A phenylalanine on one strand of a ketosteroid isomerase homolog from Microlunatus lay at the heart of this binding site, met by both interface helices of a 71-residue minibinder. All structures were computed, and the binding changes reflect how a predictive model judged each interface rather than any measurement.

Target sequence: MEQQTTADEAALRDLGRRWAEAEVAKDLDTLDAMAHPELKLVGPLGFILDRNAWVHRYATGDLETTELTWDQVEIRTFGDVAIAIGRQHQQAAYRGTPNNGDFRISHVFVRDPQARFGWLIAHVQLSQMVAPPGGAPAGPPTGDRS

Starting binder: SEKIRRLMEQADHLARLYRQFSRDFPRALRELKSGSRDPREAIDEMEQILRLMAMARNAMHMTLDQIKRAL

Co-folded model of the target and the binder:
Amino acid sequence: MEQQTTADEAALRDLGRRWAEAEVAKDLDTLDAMAHPELKLVGPLGFILDRNAWVHRYATGDLETTELTWDQVEIRTFGDVAIAIGRQHQQAAYRGTPNNGDFRISHVFVRDPQARFGWLIAHVQLSQMVAPPGGAPAGPPTGDRS
Amino acid sequence: SEKIRRLMEQADHLARLYRQFSRDFPRALRELKSGSRDPREAIDEMEQILRLMAMARNAMHMTLDQIKRAL
Repeated sequence: MEQQTTADEAALRDLGRRWAEAEVAKDLDTLDAMAHPELKLVGPLGFILDRNAWVHRYATGDLETTELTWDQVEIRTFGDVAIAIGRQHQQAAYRGTPNNGDFRISHVFVRDPQARFGWLIAHVQLSQMVAPPGGAPAGPPTGDRS
Repeated sequence: SEKIRRLMEQADHLARLYRQFSRDFPRALRELKSGSRDPREAIDEMEQILRLMAMARNAMHMTLDQIKRAL
């Protein structure tokens, strides 16, 4: 029990690391390999991308992600389903318009032993992390230093 | 189709948010000019509004791309 949960978390953390690298590299093959057939993304303003839109975000060159850090990750496993909640710090632009900052991101994974990574991403949920009013310098900046 | 209808409703929603954010920016600027609140707080809000406008615009572009592919 404990060993299986630890192994699953290690595999899922590796998958998330490779996901973040694939976003920066515009690696459509890797994104396709980790995408569940029914994958949907819900964006921070409530928009929805289907699987095809998610996998091919980088195909036209319109979207560029020059930095993506995935940290503060908590993983919960429910048999063949797992949920990761983490922070996505990004430096990105769409058709030249910057969209830099931090998002709370959740991934839902479904186990698939035949998948390249043993799991597939079935859902992505983003919520914008809003900085406190007044720009308090109480400690290390949350997302803009990366 | 149902997919296209949903995408058009999504575009409508994003356009309404963009319009709201566009009104919020000059309101925050007036508060900065008047001194009615902490200048740092007003500036932080203006920066946040610009980020929200960028996100809405990007999402509208991606929604339009999905509509094009569904046609």

That phenylalanine was target F47. The binder's first helix lay along target L45, F47 and I48, while its second crossed the same patch and reached target Y94, R95 and Q128. Every substitution was made in the binder, on the best design so far.

## Round 1

H13->F and R51->V replaced residues that grazed target L45 and target N100 and Q128, respectively, while M62->V shortened a side chain resting on target F47 and L49. Checked in silico, the set looked like a downgrade and was dropped. No reliable pose emerged, leaving the cause unresolved.

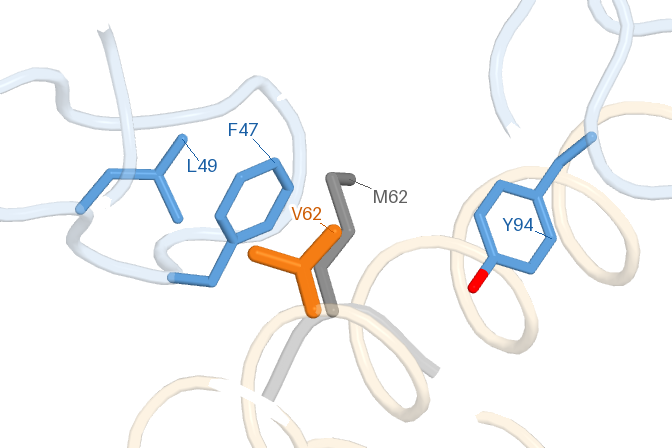
M62->V beside target F47, L49 and Y94, with the old side chain gray, the new one orange and target residues blue. In every panel, a dashed line is a polar contact in that particular model; the discussion ignores those that don't recur across predictions.

## Round 2

R6->L replaced a first-helix arginine that only brushed target I48. The change left predicted affinity about the same and was not kept. Leucine made no steady contact, suggesting a peripheral position.

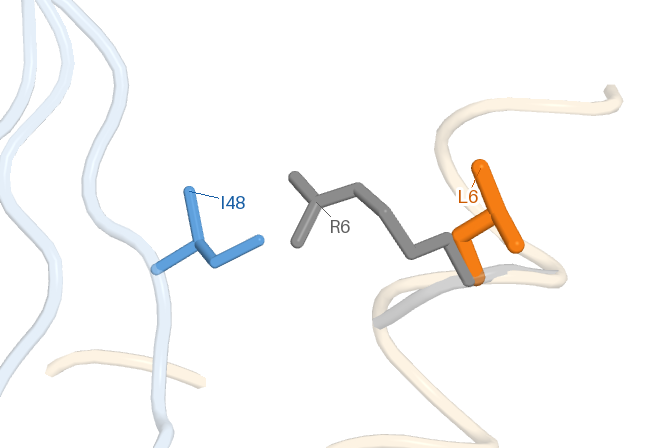
R6->L beside target I48.

## Round 3

F21->M, Q48->I and M55->Y came together. F21 had grazed target L45, Q48 had hydrogen-bonded to target Q128, and M55 had nestled among target P44, L45, F103 and Q128. Next to the best design so far, the variant was predicted to bind far worse and was discarded. Its pose was uncertain. Tyrosine may have fitted poorly where flexible methionine sat, though that substitution was not isolated.

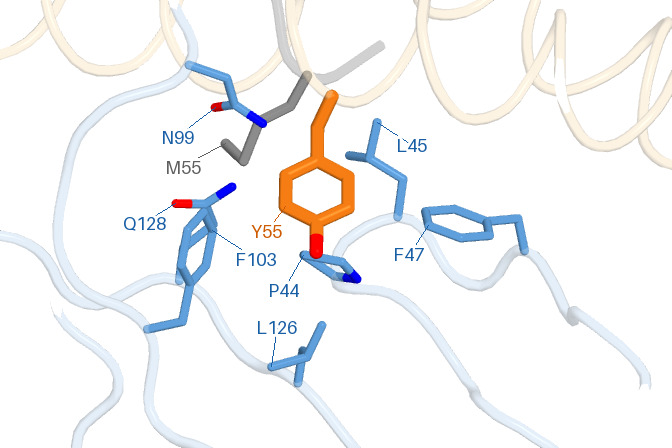
M55->Y among target P44, L45, F103 and Q128.

## Round 4

L14->F, A54->Y and N58->A altered residues lying, respectively, against target L45 and F47, near target T97 and P98, and on target Y94. Predicted binding was sharply reduced, and the set was dropped. No dependable pose was found; crowding by the two added rings was one possible cause.

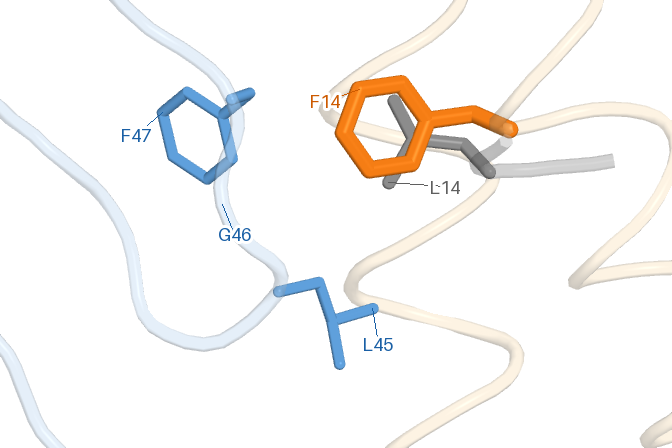
L14->F beside target L45, G46 and F47.

## Round 5

N58->L replaced the second-helix asparagine resting on target Y94. Due to this substitution, the modelled interaction was reinforced, and L58 was carried forward. Leucine still met Y94, probably offering its ring a better nonpolar partner. Binder M55 gained contact with target F47, although Q48 lost its hydrogen bond to target Q128 and H61 no longer rested on target R95.

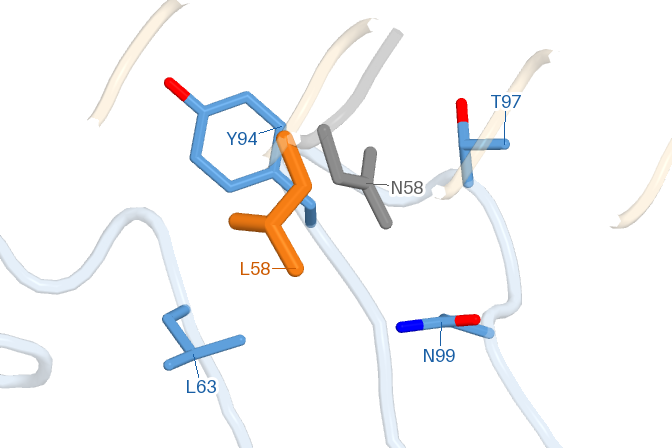
N58->L near target L63 and Y94.

## Round 6

R51->A, H61->D and Q66->M came together. R51 had skimmed target N100 and Q128, and H61 had rested on target Y94. Q66 had touched target L49 and A53 and hydrogen-bonded to the backbone of target I48 and D50. Following these substitutions, the binder was expected to bind more tightly, and all were kept.

A51 settled against target N99, D61 formed a hydrogen bond with target Y94 and a salt bridge with target R95, and M66 lay across target L49, D50 and A53. Binder K3 lost its salt bridge to target D50. Charge pairing and nonpolar contact could both have helped, but their shares were unknown.

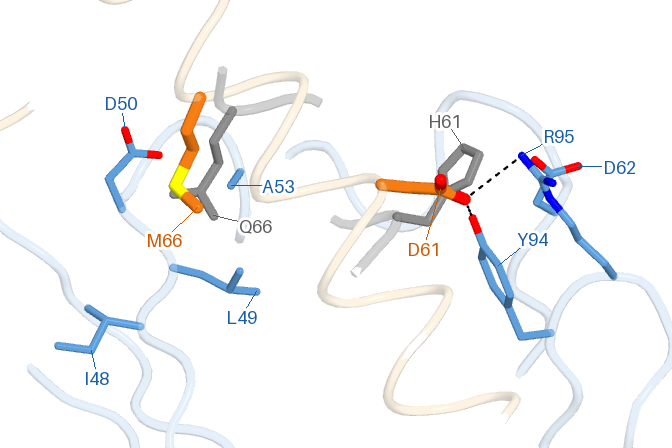
Q66->M and H61->D near target L49, D50, A53, Y94 and R95.

## Round 7

H13->V, A59->M and R69->H were combined. H13 had hydrogen-bonded to the target L45 backbone, A59 had sat on target F47, and R69 had paired with target D50 and N52. In silico, this looked like a large downgrade and was rejected. No reliable pose remained. Crowding at F47 or loss of arginine's charge and reach might have been responsible.

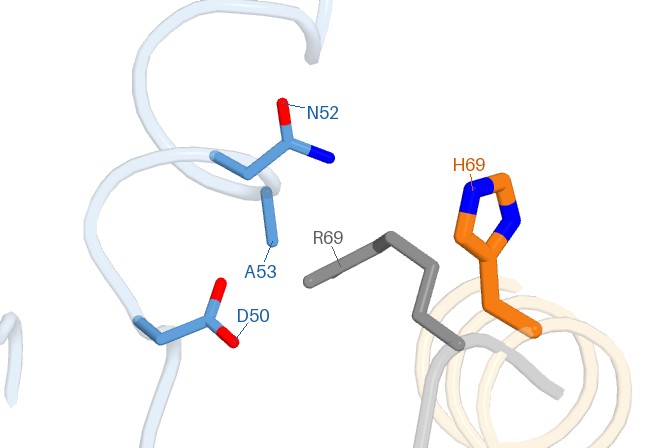
R69->H beside target D50, N52 and A53.

## Round 8

R37->Q changed a loop residue grazing target G134, A51->Q a contact with target N99, and M55->K the side chain among target P44, L45, F47 and F103. The set greatly decreased predicted affinity and was dropped. Q37 made no steady contact, and Q51 reached target P98 and the N100 backbone. K55 hydrogen-bonded to target N99 but lost F47; placing a charge in this hydrophobic patch was plausibly costly.

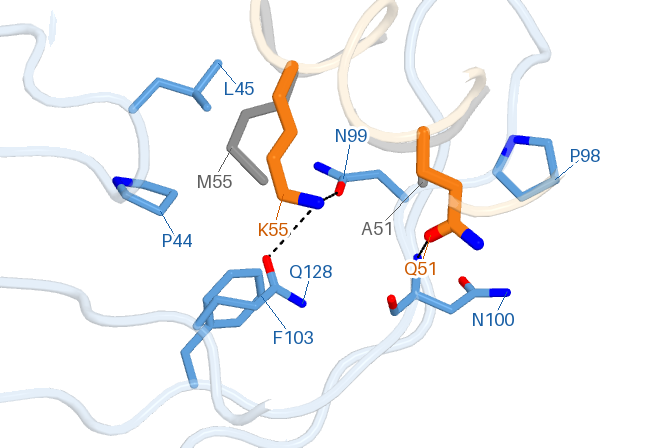
M55->K and A51->Q near target P44, L45, P98, N99 and F103.

## Round 9

Q10->R, E41->S and R57->L came together. Q10 had engaged target F47 and the I48 backbone, E41 had touched target G134, and binder R57 had lain on target Y94 near the like-charged R95. The variant was predicted to bind about as well as the best design so far and was not kept. R10 touched only target I48, S41 lost contact, and L57 stayed on Y94. Gains and losses may have cancelled.

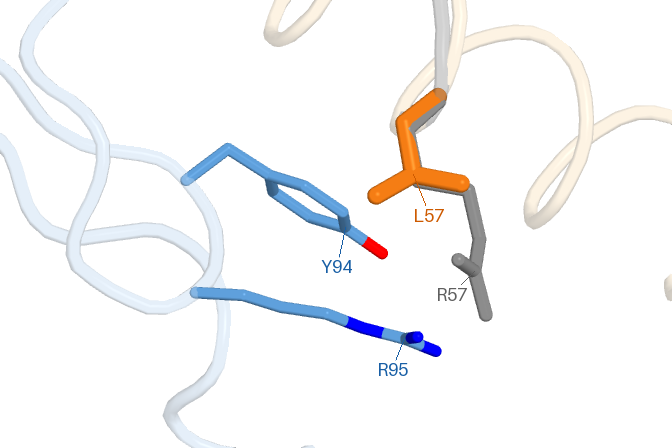
R57->L beside target Y94 and R95.

## Round 10

A54->E changed a contact with target T97, R57->M a contact with target Y94, and D61->L the polar partner of target Y94 and R95. Computed binding fell steeply, and the set was discarded. The pose shifted: E54 only skimmed target T97 and P98, M57 lost contact, and L61 rested on Y94 without either polar bond. Losing those bonds probably contributed.

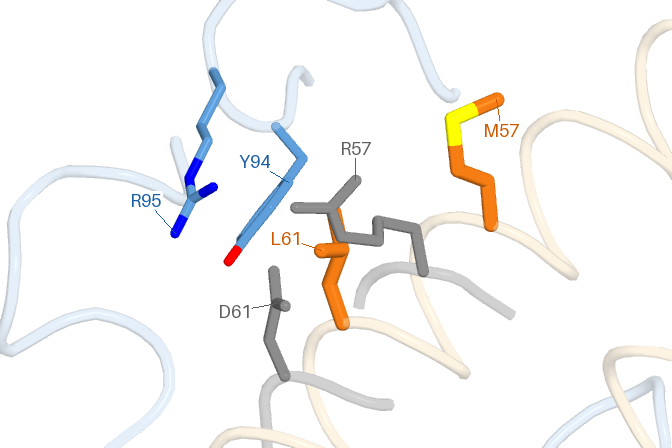
D61->L and R57->M beside target Y94 and R95.

## Round 11

L17->Q, L50->K and L52->N replaced three leucines. L17 had rested on target L45, L50 had brushed target T97, and L52 had grazed target L45 and Q128. The modelled interaction was strengthened, and all three were carried forward.

Q17 hydrogen-bonded to the target L45 backbone, as binder H13 ceased to do so. K50 lay against target T97, and N52 hydrogen-bonded to target Q128. Polar side chains apparently suited these margins, though none could be credited alone.

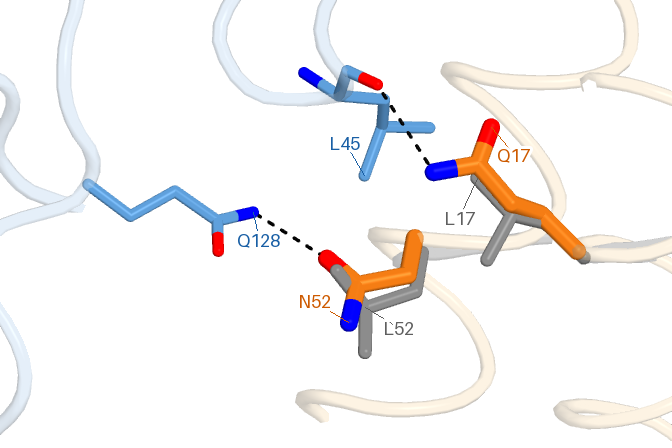
L52->N and L17->Q beside target Q128 and L45.

## Round 12

A51->F enlarged the residue facing target N99. The binder was then expected to bind less tightly, so alanine stayed. The ring reached target N99, N100, F103 and Q128, but the pose shifted. Binder K50 and A54 left target T97, and binder R57 left target Y94, suggesting that the bulk levered the helix away.

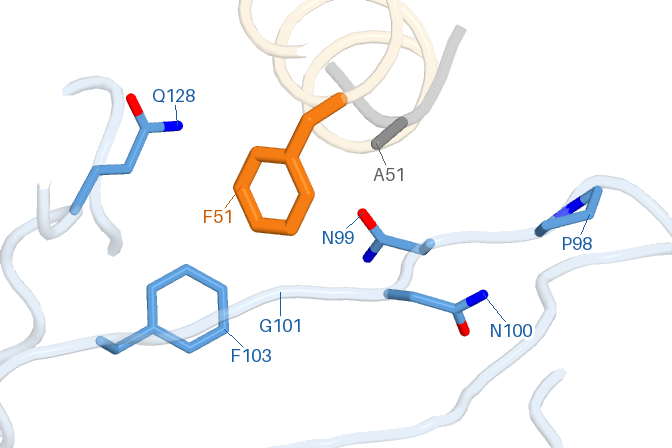
A51->F among target N99, N100, F103 and Q128.

## Round 13

E41->Q, R57->S and A59->Q altered residues near target G134, on target Y94 and on target F47, respectively. In silico, this looked like a major downgrade and was rejected. Each position kept its partner, so the contacts did not explain the loss. The pose moved, perhaps because glutamine needed more room over F47.

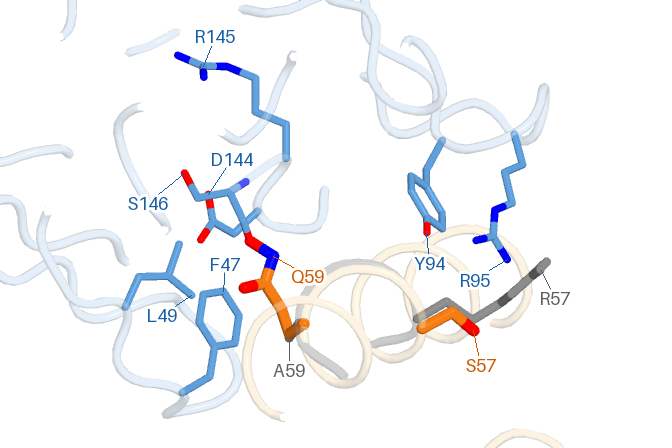
R57->S and A59->Q near target Y94 and F47.

## Round 14

R57->D reversed the charge of the binder residue lying on target Y94 near R95. Predicted affinity was essentially unaltered, and arginine stayed. D57 kept the Y94 contact and formed a salt bridge with target R95, which perhaps added little because binder D61 already paired with it.

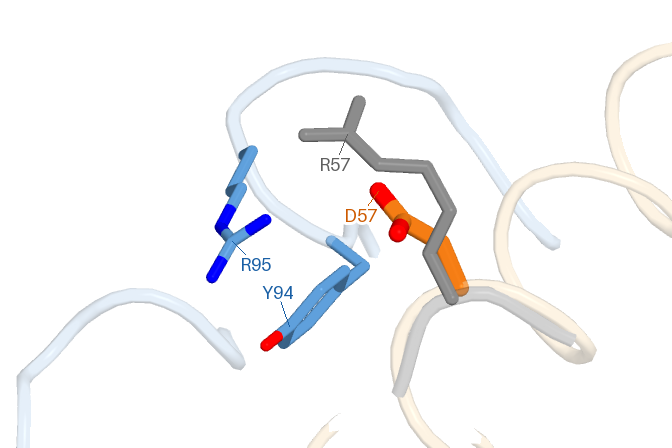
R57->D beside target Y94 and R95.

## Round 15

K50->F, N52->D and L58->E changed the binder's contacts with target T97, target Q128, and target L63 and Y94, respectively. The variant was predicted to bind worse than the best design so far and was dropped. F50 only grazed target T97 and P98, while D52 kept the hydrogen bond. E58 retained its neighbours, but a carboxylate probably suited them less than leucine.

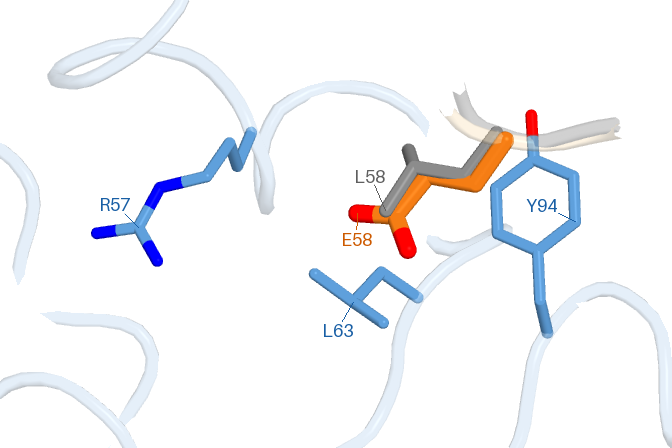
L58->E near target R57, L63 and Y94.

## Round 16

A54->E, now alone, replaced the alanine against target T97. Predicted binding was reduced, and alanine stayed. E54 still touched T97, but binder R57 lost target Y94 and binder L58 lost target L63. The larger, charged side chain likely disturbed the helix's seating.

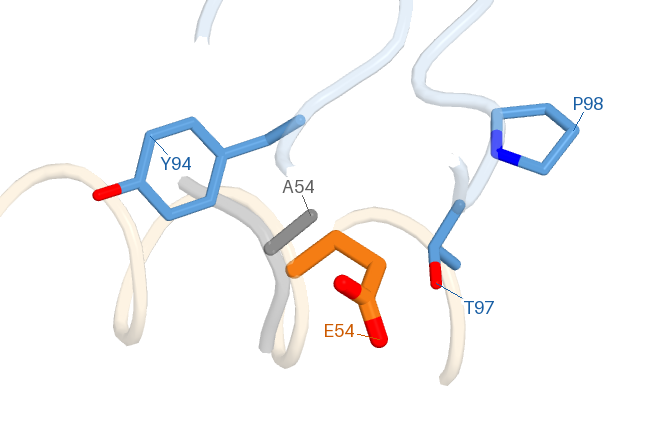
A54->E near target Y94, T97 and P98.

## The resulting design

The best design overall came from round 11 and carried L17->Q, L50->K, R51->A, L52->N, N58->L, H61->D and Q66->M. It was predicted to bind far better than the start, with a confidently modelled interface.

Final binder: SEKIRRLMEQADHLARQYRQFSRDFPRALRELKSGSRDPREAIDEMEQIKANMAMARLAMDMTLDMIKRAL

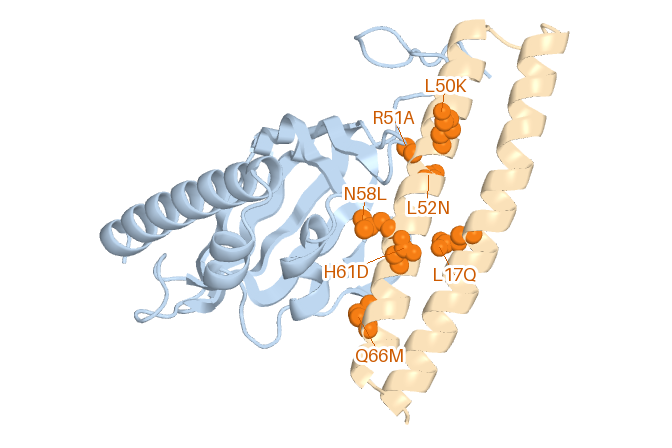
The whole final complex, with the target pale blue, the binder pale orange and side chains that differ from the start as orange spheres.

The predictions favored a nonpolar core: binder L14, F21, M55 and A59 over the target patch of P44, L45, F47 and F103, M62 and M66 along target L49 and A53, and L58 against target L63 and Y94. They favored small residues at binder positions 51 and 54, facing the target's T97–N99 loop.

Around this core, the favored design offered hydrogen bonds from Q10 and Q17 to the target backbone and from N52 to target Q128. It also placed an acid at position 61 for target R95 and an arginine at 69 for target D50.

The predictions argued most directly against phenylalanine at binder position 51 and glutamate at 54. From combined substitutions only, they also disfavored charge at 55 or 58, an aromatic ring at 55 and larger residues at 59. Neither extra contacts nor an extra salt bridge guaranteed better predicted binding.